# A nanobody against a DUF2835 domain

An arginine stands on one helix of the target, a DUF2835 domain-containing protein from Gammaproteobacteria, placing a positive charge beside aromatic and aliphatic side chains. The site continues across a loop of small residues to a strand and a second, more polar loop. The binder is a 122-residue nanobody. Nothing here is measured: all structures and effects on binding come from a predictive model.

Target sequence: MRSFTFRVNISYQVFLQHYSGAASSAVVMTENGLKLQLPAVRLRPYLTQMGVRGRFQVAVDDNNKLTTLTKLSD

Starting nanobody: QVQLQESGGGLVQAGGSLRLSCAASGTISRIDIMGWYRQAPGKERELVASIWRDGLANYADSVKGRFTISRDNAKNTVYLQMNSLKPEDTAVYYCAVGVFSDYIGEKGKRYWGQGTQVTVSS

Here is the predicted structure of the unmutated complex.
Amino acid sequence: MRSFTFRVNISYQVFLQHYSGAASSAVVMTENGLKLQLPAVRLRPYLTQMGVRGRFQVAVDDNNKLTTLTKLSD
Amino acid sequence: QVQLQESGGGLVQAGGSLRLSCAASGTISRIDIMGWYRQAPGKERELVASIWRDGLANYADSVKGRFTISRDNAKNTVYLQMNSLKPEDTAVYYCAVGVFSDYIGEKGKRYWGQGTQVTVSS
């Protein structure tokens, strides 16, 4: 099991415009410098009128399956 | 793996209404985004409206206030209520559904319907 942390700041309008297409992915930069492509649907629970904002931790299993995505802080 | 069946298209006079339906079937565990695209002759296919599994909807500016997208998750069906139709809405309307991957670095899959003709006469 591996985990990564990253920060995002995606405005509400940008989120709707860029991730409302079917099968969209988000590319984030982890705090240790990796580009991580994750399904945009996993960010949807954190969308508010202020967008998707904060520091997150994502965990994956040995097959790169996402097991958790958790908001750590604003 | 996923089959989409559109219905509800047809000929209507300007100012009229139509309701499109699209049912998804096949090997489906989860459909995260459902939507409608359209393509007029000589133009590129464009997004008309999309809706997330939790009901969040997005609309093209040209249809805001006139079209309403909705979905029934139990039936894996998406609807487009089209009111105040204009001749410029004439197009083939395609249903599309998206299934996101559970894996990092993997793209989701998009499935398309066969299309249904909507013709709005002046």

Residues are numbered sequentially along each chain, not by an antibody scheme. The binder's CDR2 meets the target's helices, with Trp52 against target Phe15, Tyr19, Val41 and Arg44, and Asp54 in a salt bridge with that arginine. In CDR3, Phe100 lies between the target's Ala23 and Val41, while residues 102 to 105 make backbone hydrogen bonds to target Leu66, Asn64 and Gln37.

Each mutant carries one or two swaps and is compared with the template, the best design up to that point.

## 1. Phe100 to Tyr

With Phe100 swapped to Tyr, the target is predicted to be engaged about as well as by the template. The CDR3 phenyl ring touches target Ala23, Ser24, Pro39, Ala40 and Val41, whereas the tyrosine keeps only Val41 and finds no hydrogen-bond partner. New contacts elsewhere, binder Ile33 with target Gly21 and binder Asp102 with target Arg42, may compensate. The template is unchanged.

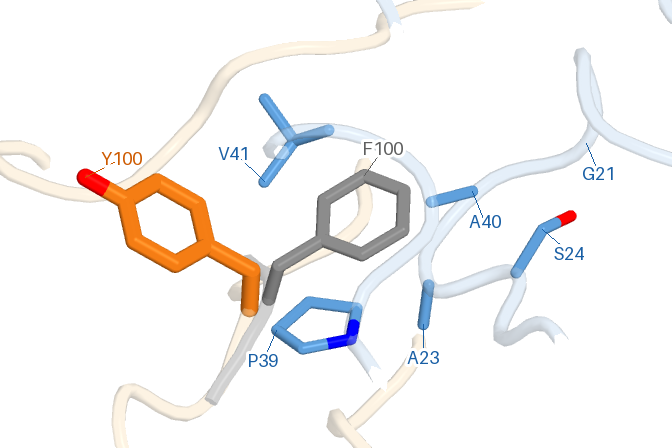
Phe100 to Tyr near target Ala23, Pro39 and Val41, with the old side chain gray, the new one orange and target residues blue. Only one of the repeated predictions is pictured each time, with dashes for its possible hydrogen bonds; the text counts only contacts that most of the models share.

## 2. Gly108 to Pro

The model estimates that Gly108 to Pro leaves binding essentially unchanged. Glycine at this CDR3 position only grazes target Ala23, and the proline ring settles against it. However, binder Gly105 loses its backbone hydrogen bond to target Gln37, so gains and losses may cancel. The swap is not kept.

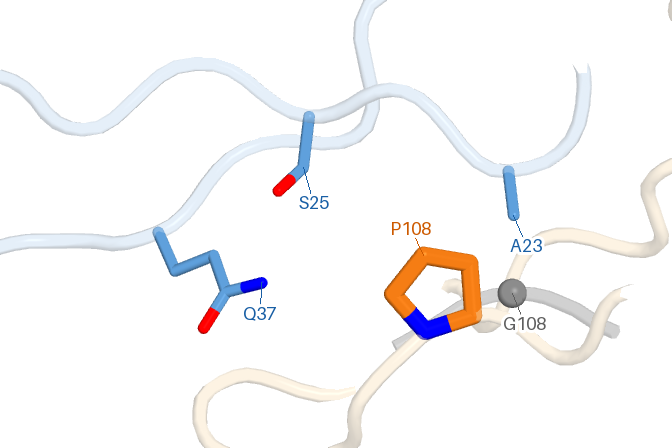
Gly108 to Pro beside target Ala23, Ser25 and Gln37.

## 3. Asn58 to Ser and Ser101 to Ala

The pair Asn58 to Ser and Ser101 to Ala reduces predicted affinity, and the mutant cannot be placed reliably on the target. In the template, Asn58 of CDR2 just brushes target Leu16 and Ser20, and Ser101 of CDR3 brushes target Pro39. Such slight contacts do not explain the loss, and neither swap is retained.

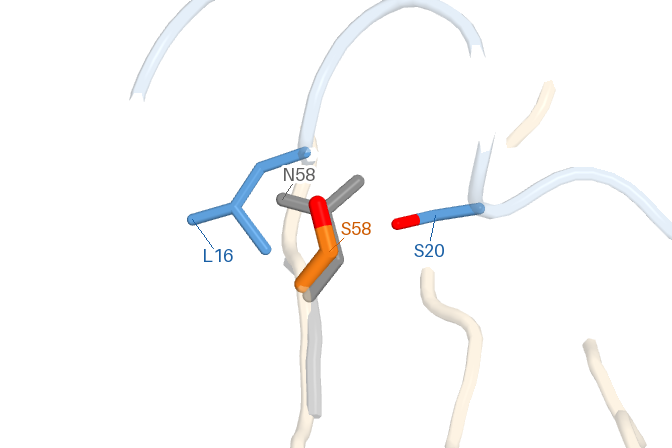
Asn58 to Ser near target Leu16 and Ser20.

## 4. Arg30 to Met and Leu56 to Glu

The sequence containing Arg30 to Met and Leu56 to Glu is predicted to bind far more loosely, with no dependable pose. Arg30 in CDR1 hardly reaches target Val41, but Leu56 in CDR2 rests on target Leu16 and Arg44. A carboxylate might pair with that arginine, yet it would be a poor neighbor for the leucine. Glu56 is thus the likelier cause, though it is not tested alone. Both swaps are dropped.

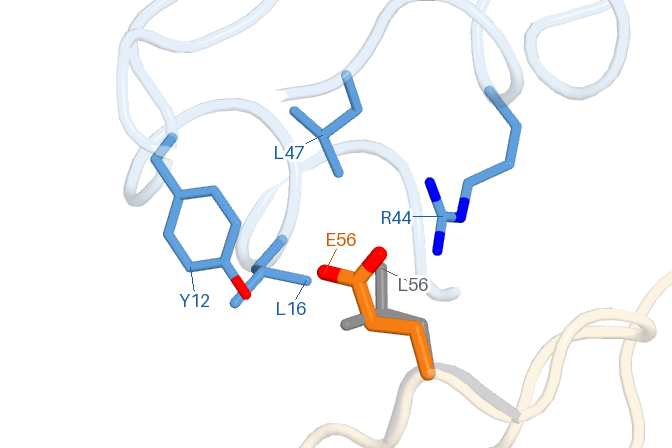
Leu56 to Glu, laid onto the earlier design's pose, near target Tyr12, Leu16, Arg44 and Leu47.

## 5. Tyr103 to Arg and Ile104 to Val

Should the binder carry Tyr103 to Arg and Ile104 to Val, its affinity is expected to hold steady. Tyr103 lies along target Asn63, Asn64 and Lys65; arginine stays against the last two and hydrogen-bonds to the Asn63 backbone. Valine, one carbon smaller than isoleucine, preserves the contacts with target Leu36, Val60, Asn64 and Leu66. The template stands.

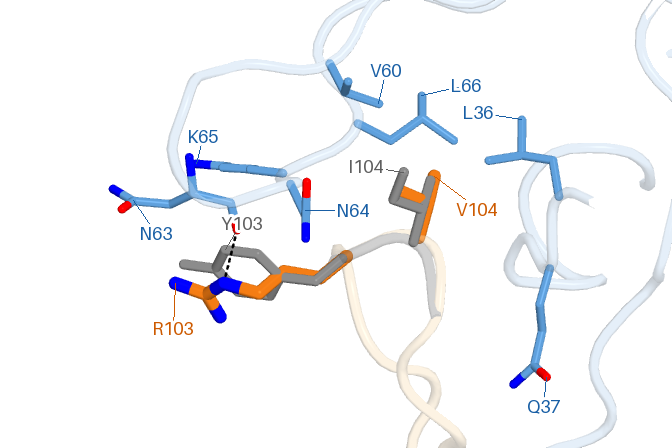
Tyr103 to Arg and Ile104 to Val among target Leu36, Val60 and Asn63 to Leu66.

## 6. Ser50 to Ala and Lys109 to Arg

With Ser50 to Ala and Lys109 to Arg in place, modelled engagement roughly matches the template's. The Ser50 hydroxyl in CDR2 bonds to the backbone of target Ser20, and alanine offers simple packing instead, so that bond appears dispensable. Either basic residue at CDR3 position 109 scarcely meets target Ala23. Neither swap is adopted.

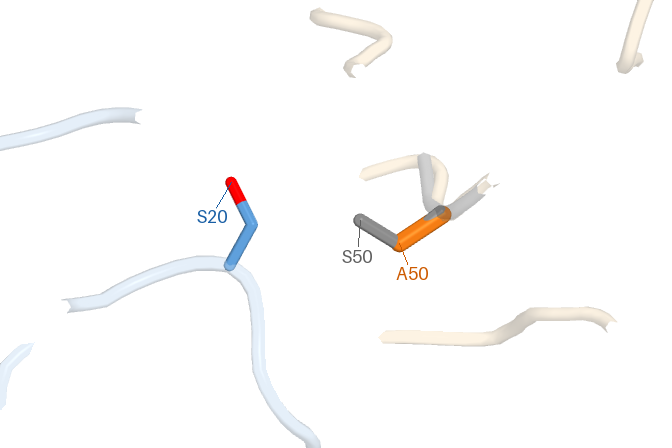
Ser50 to Ala beside target Ser20.

## 7. Lys107 to Asp

By the model's estimate, Lys107 to Asp boosts binding. The long CDR3 lysine only skims target Ser25 and Gln37, while aspartate hydrogen-bonds to both. A short acceptor seems well matched to these hydroxyl and amide groups, enough to outweigh the lost bond from binder Arg110 to the target's Ala22 backbone. This mutant becomes the template.

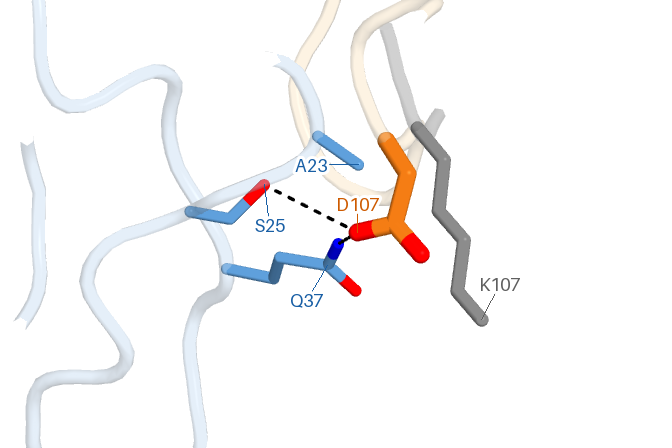
Lys107 to Asp near target Ala23, Ser25 and Gln37.

## 8. Phe100 to Met and Arg110 to Leu

Together, Phe100 to Met and Arg110 to Leu lower the computed affinity. Methionine keeps the ring's contacts with target Ser24 and Val41 but gives up Pro39 and Ala40, suggesting that a flexible chain covers this surface less well. Leucine rests on target Ala22 as arginine does, and binder Asp107 loses its bond to target Ser25. The two swaps cannot be weighed separately, and both are discarded.

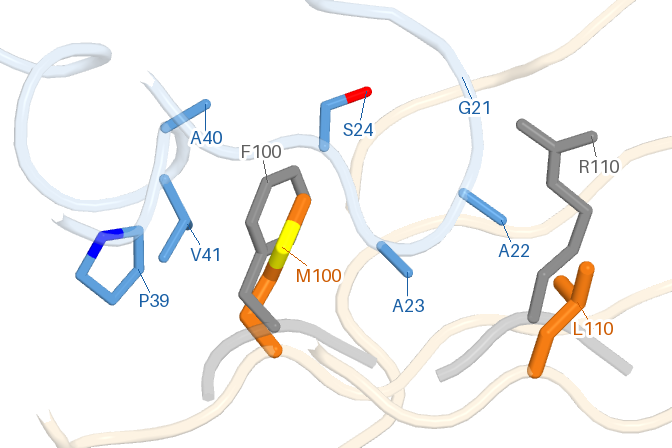
Phe100 to Met and Arg110 to Leu near target Ala22, Ser24, Pro39 and Val41.

## 9. Phe100 to Ala and Tyr103 to Val

The mutant containing Phe100 to Ala and Tyr103 to Val binds more loosely in the prediction. Alanine barely reaches target Pro39 and Val41, where the ring made firm contact. Valine retains target Asn64 but loses Asn63 and Lys65. Removing two large side chains probably uncovers too much surface for small gains in CDR1 to offset. The template remains.

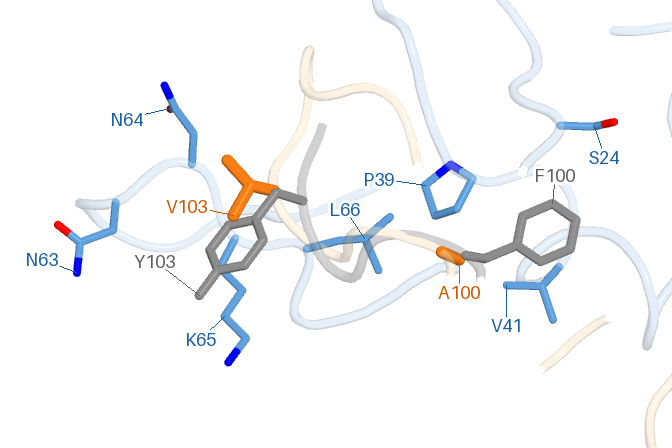
Phe100 to Ala and Tyr103 to Val near target Pro39, Val41, Asn64 and Lys65.

## 10. Tyr103 to Arg and Gly105 to Glu

If the binder carries Tyr103 to Arg and Gly105 to Glu, its affinity is predicted to rise. Arginine again bonds to the target's Asn63 backbone. Glutamate keeps glycine's backbone pairing with target Gln37, and adds both packing and a further hydrogen bond to that residue's backbone. Binder Asp102 gains a salt bridge with target Lys65, although binder Asp107 lets go of target Ser25.

Because Arg103 brings no net gain in mutant 5, Glu105 may be the main contributor, but it is not isolated. Both swaps enter the template.

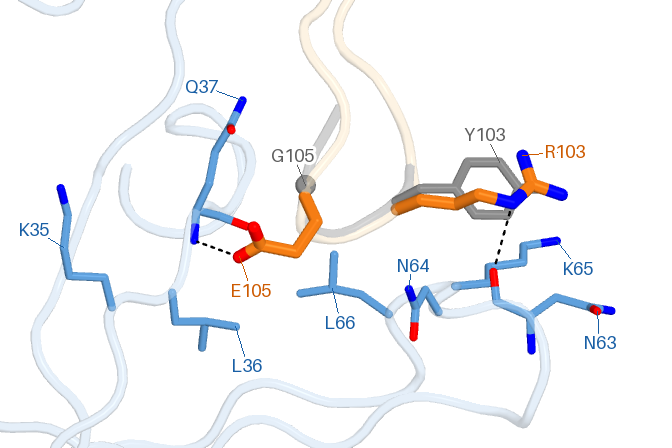
Tyr103 to Arg and Gly105 to Glu near target Gln37, Asn63, Asn64 and Lys65.

## 11. Ile104 to Val

With Ile104 swapped to Val, the target is engaged about equally well in the model. Valine keeps all of isoleucine's partners and also touches target Leu38, while the salt bridge from binder Asp102 to target Lys65 lapses. This hydrophobic pocket appears to accept either branched side chain. Ile104 stays.

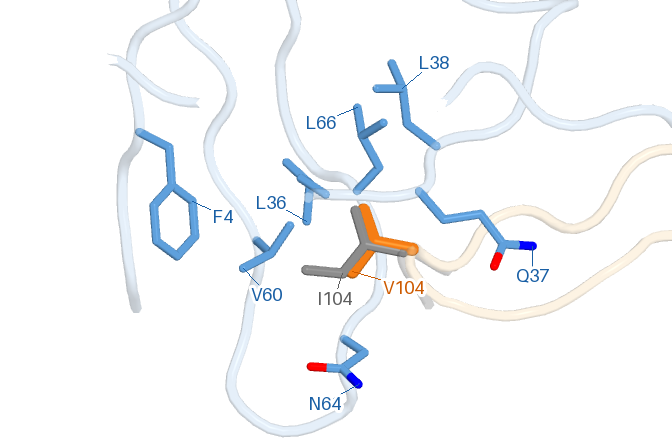
Ile104 to Val among target Leu36, Leu38, Val60 and Leu66.

## 12. Gly98 to Ser and Arg103 to Ser

The model estimates that Gly98 to Ser with Arg103 to Ser greatly diminishes binding. At CDR3 position 98, faint contact merely shifts from target Ala22 and Ala23 to Gly21. Ser103 loses the bond to target Asn63 and most contact with Asn64 and Lys65, and binder Asp102 also parts from Lys65. As with Val103, a short side chain may leave this target loop poorly held, though Ser98 could share responsibility. Neither is kept.

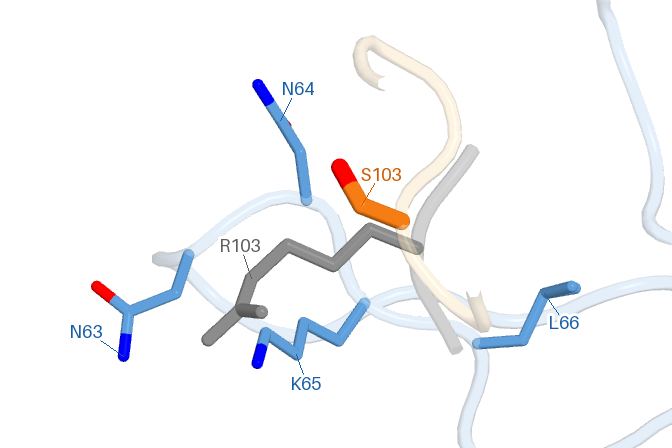
Arg103 to Ser beside target Asn63, Asn64, Lys65 and Leu66.

## 13. Trp52 to Tyr

The Trp52 to Tyr swap reduces predicted affinity. In the current template, the CDR2 indole lies against target Phe15, Ser20, Val41 and Arg44 and hydrogen-bonds to Ser20. Tyrosine touches the same residues but bonds to the target's Tyr19 backbone instead. With the partners so similar, the difference may lie in how fully the smaller ring fills the space. Trp52 is retained.

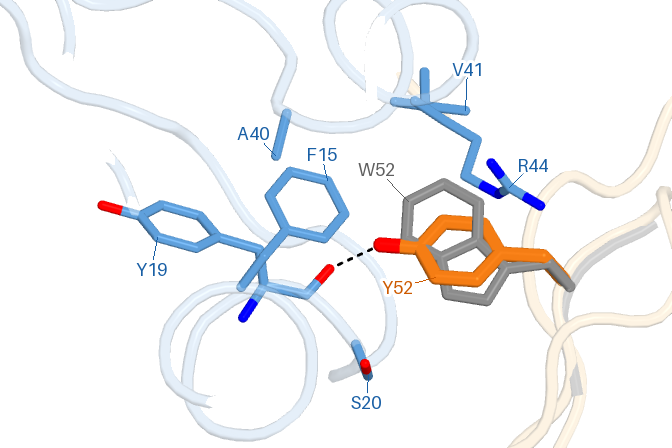
Trp52 to Tyr among target Phe15, Tyr19, Ser20, Val41 and Arg44.

## 14. Trp52 to Phe

The sequence containing Trp52 to Phe is also modelled as binding more loosely. Phenylalanine has no side-chain donor, and here it loses the indole's packing as well, only glancing off target Tyr19. Since tyrosine's hydroxyl does not preserve predicted binding either, the indole's size and shape probably matter beyond its hydrogen bond. The template is unchanged.

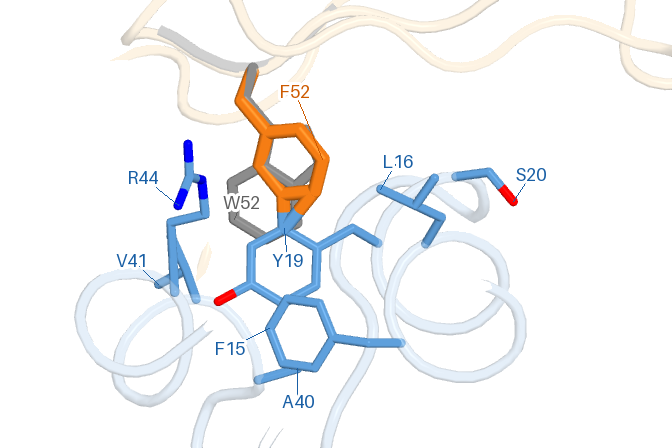
Trp52 to Phe near target Phe15, Tyr19, Val41 and Arg44.

## 15. Ile104 to Arg

Should the binder carry Ile104 to Arg, its affinity is expected to fall sharply, and no trustworthy pose emerges. Isoleucine sits among target Leu36, Val60 and Leu66 and pairs its backbone with target Asn64. A long, charged side chain would be costly to bury there, which fits the tolerance for small, nonpolar valine. The swap is rejected.

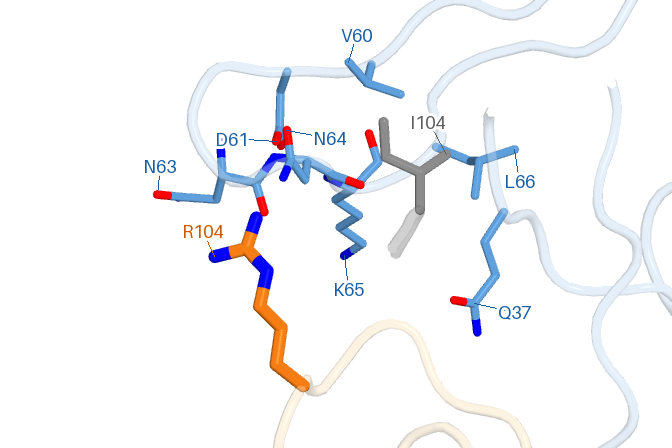
Ile104 to Arg, laid onto the earlier design's pose, near target Val60, Asn64 and Leu66.

## 16. Trp52 to Phe and Gly108 to Pro

With Trp52 to Phe and Gly108 to Pro in place, predicted engagement is worse than the template's. This time the phenyl ring reaches target Phe15, Ser20 and Arg44, but lacks the indole's Val41 contact and hydrogen bond. Proline again leans on target Ala23. The single swaps in mutants 2 and 14 point to Phe52 as the cause. Both are set aside.

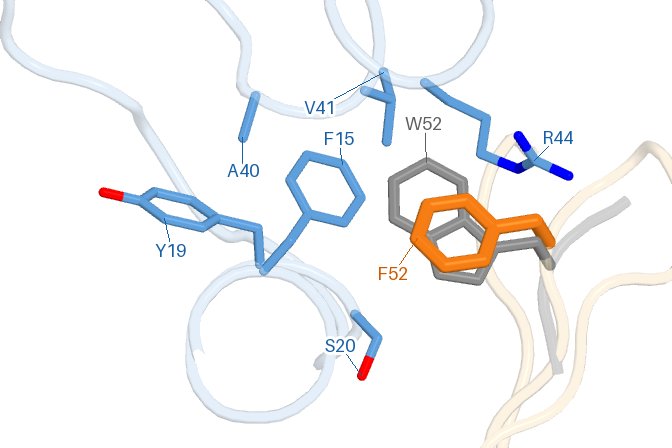
Trp52 to Phe among target Phe15, Ser20, Val41 and Arg44.

## 17. Gly98 to Met and Asp107 to Ser

The model estimates that Gly98 to Met with Asp107 to Ser improves binding. Methionine reaches target Ser24, adding packing that glycine cannot supply. Serine preserves aspartate's hydrogen bond to target Gln37, so that bond needs no charge. New hydrogen bonds also link the binder's Gly108 backbone to target Ser24, and binder Arg110 to the target's Gly21 backbone. The credit belongs to the pair, which is carried into the template.

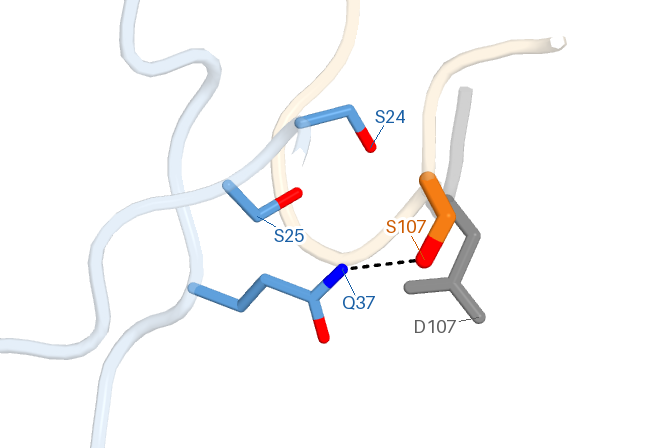
Asp107 to Ser near target Ser24, Ser25 and Gln37.

## 18. Phe100 to Tyr

On this template, the Phe100 to Tyr swap enhances predicted affinity. The ring keeps target Ser24, Ala40 and Val41 and adds Pro39, while the hydroxyl bonds to the backbones of target Tyr19 and Ala23. Binder Trp52 regains its hydrogen bond to target Ser20.

The same swap is neutral in mutant 1, where the hydroxyl has no partner. The intervening swaps presumably position CDR3 so that it can find one. Tyr100 joins the template.

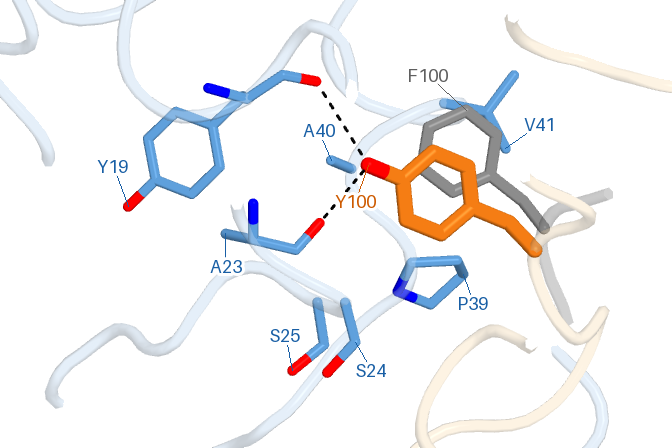
Phe100 to Tyr among target Tyr19, Ala23, Ser24, Pro39, Ala40 and Val41.

## 19. Ser107 to Asp and Gly108 to Arg

The sequence containing Ser107 to Asp and Gly108 to Arg is predicted to bind much more loosely. Aspartate still bonds to target Gln37, and arginine lies against target Ser24 and bonds to its backbone, replacing glycine's backbone pairing. Further off, however, binder Tyr100 loses its bond to target Tyr19, and binder Trp52 its bond to target Ser20. Asp107 is accommodated in earlier templates, so the bulky Arg108 may be shifting the loop, although the pair is not separated. Neither swap is kept.

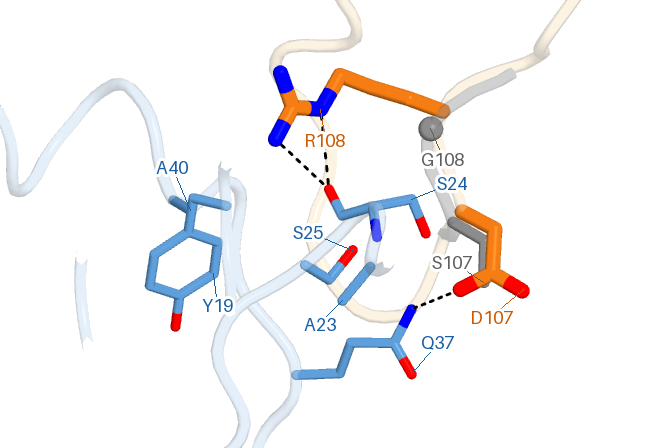
Ser107 to Asp and Gly108 to Arg near target Tyr19, Ser24 and Gln37.

## What the target wants

The best design is mutant 18, with a confidently modelled interface and predicted binding far better than that of the starting nanobody. Its five changes all lie in CDR3: Met98, Tyr100, Arg103, Glu105 and Ser107.

Final nanobody: QVQLQESGGGLVQAGGSLRLSCAASGTISRIDIMGWYRQAPGKERELVASIWRDGLANYADSVKGRFTISRDNAKNTVYLQMNSLKPEDTAVYYCAVMVYSDRIEESGKRYWGQGTQVTVSS

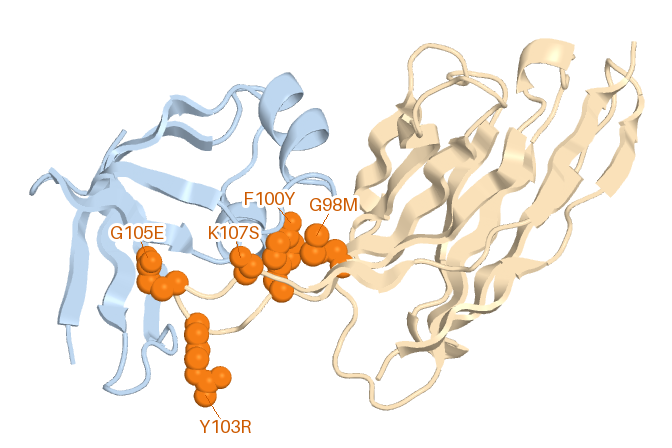
The final complex, with the target pale blue, the binder pale orange and side chains that differ from the start shown as orange spheres.

The predictions favor three anchors on the binder. Position 52 does best with tryptophan against target Phe15, Val41 and Arg44, supported by Leu56 and by the Asp54 salt bridge, which no swap tests. Position 100 suits an aromatic ring over target Pro39 to Val41, preferably tyrosine once its hydroxyl can reach the target backbone. Position 104 calls for isoleucine or valine among target Leu36, Val60 and Leu66.

Around these anchors, the model favors a long side chain at binder position 103 along the target's Asn63 to Lys65 loop, with Arg103 and Glu105 gaining as a pair. It prefers a short hydrogen-bonding residue at 107 facing target Gln37, and Ser107 gains in company with Met98.

The clearest things to avoid are a smaller ring at binder position 52 and arginine at 104. Paired swaps also caution against nonaromatic residues at 100, short ones at 103, glutamate at 56, arginine at 108, and trimming Asn58 and Ser101 together.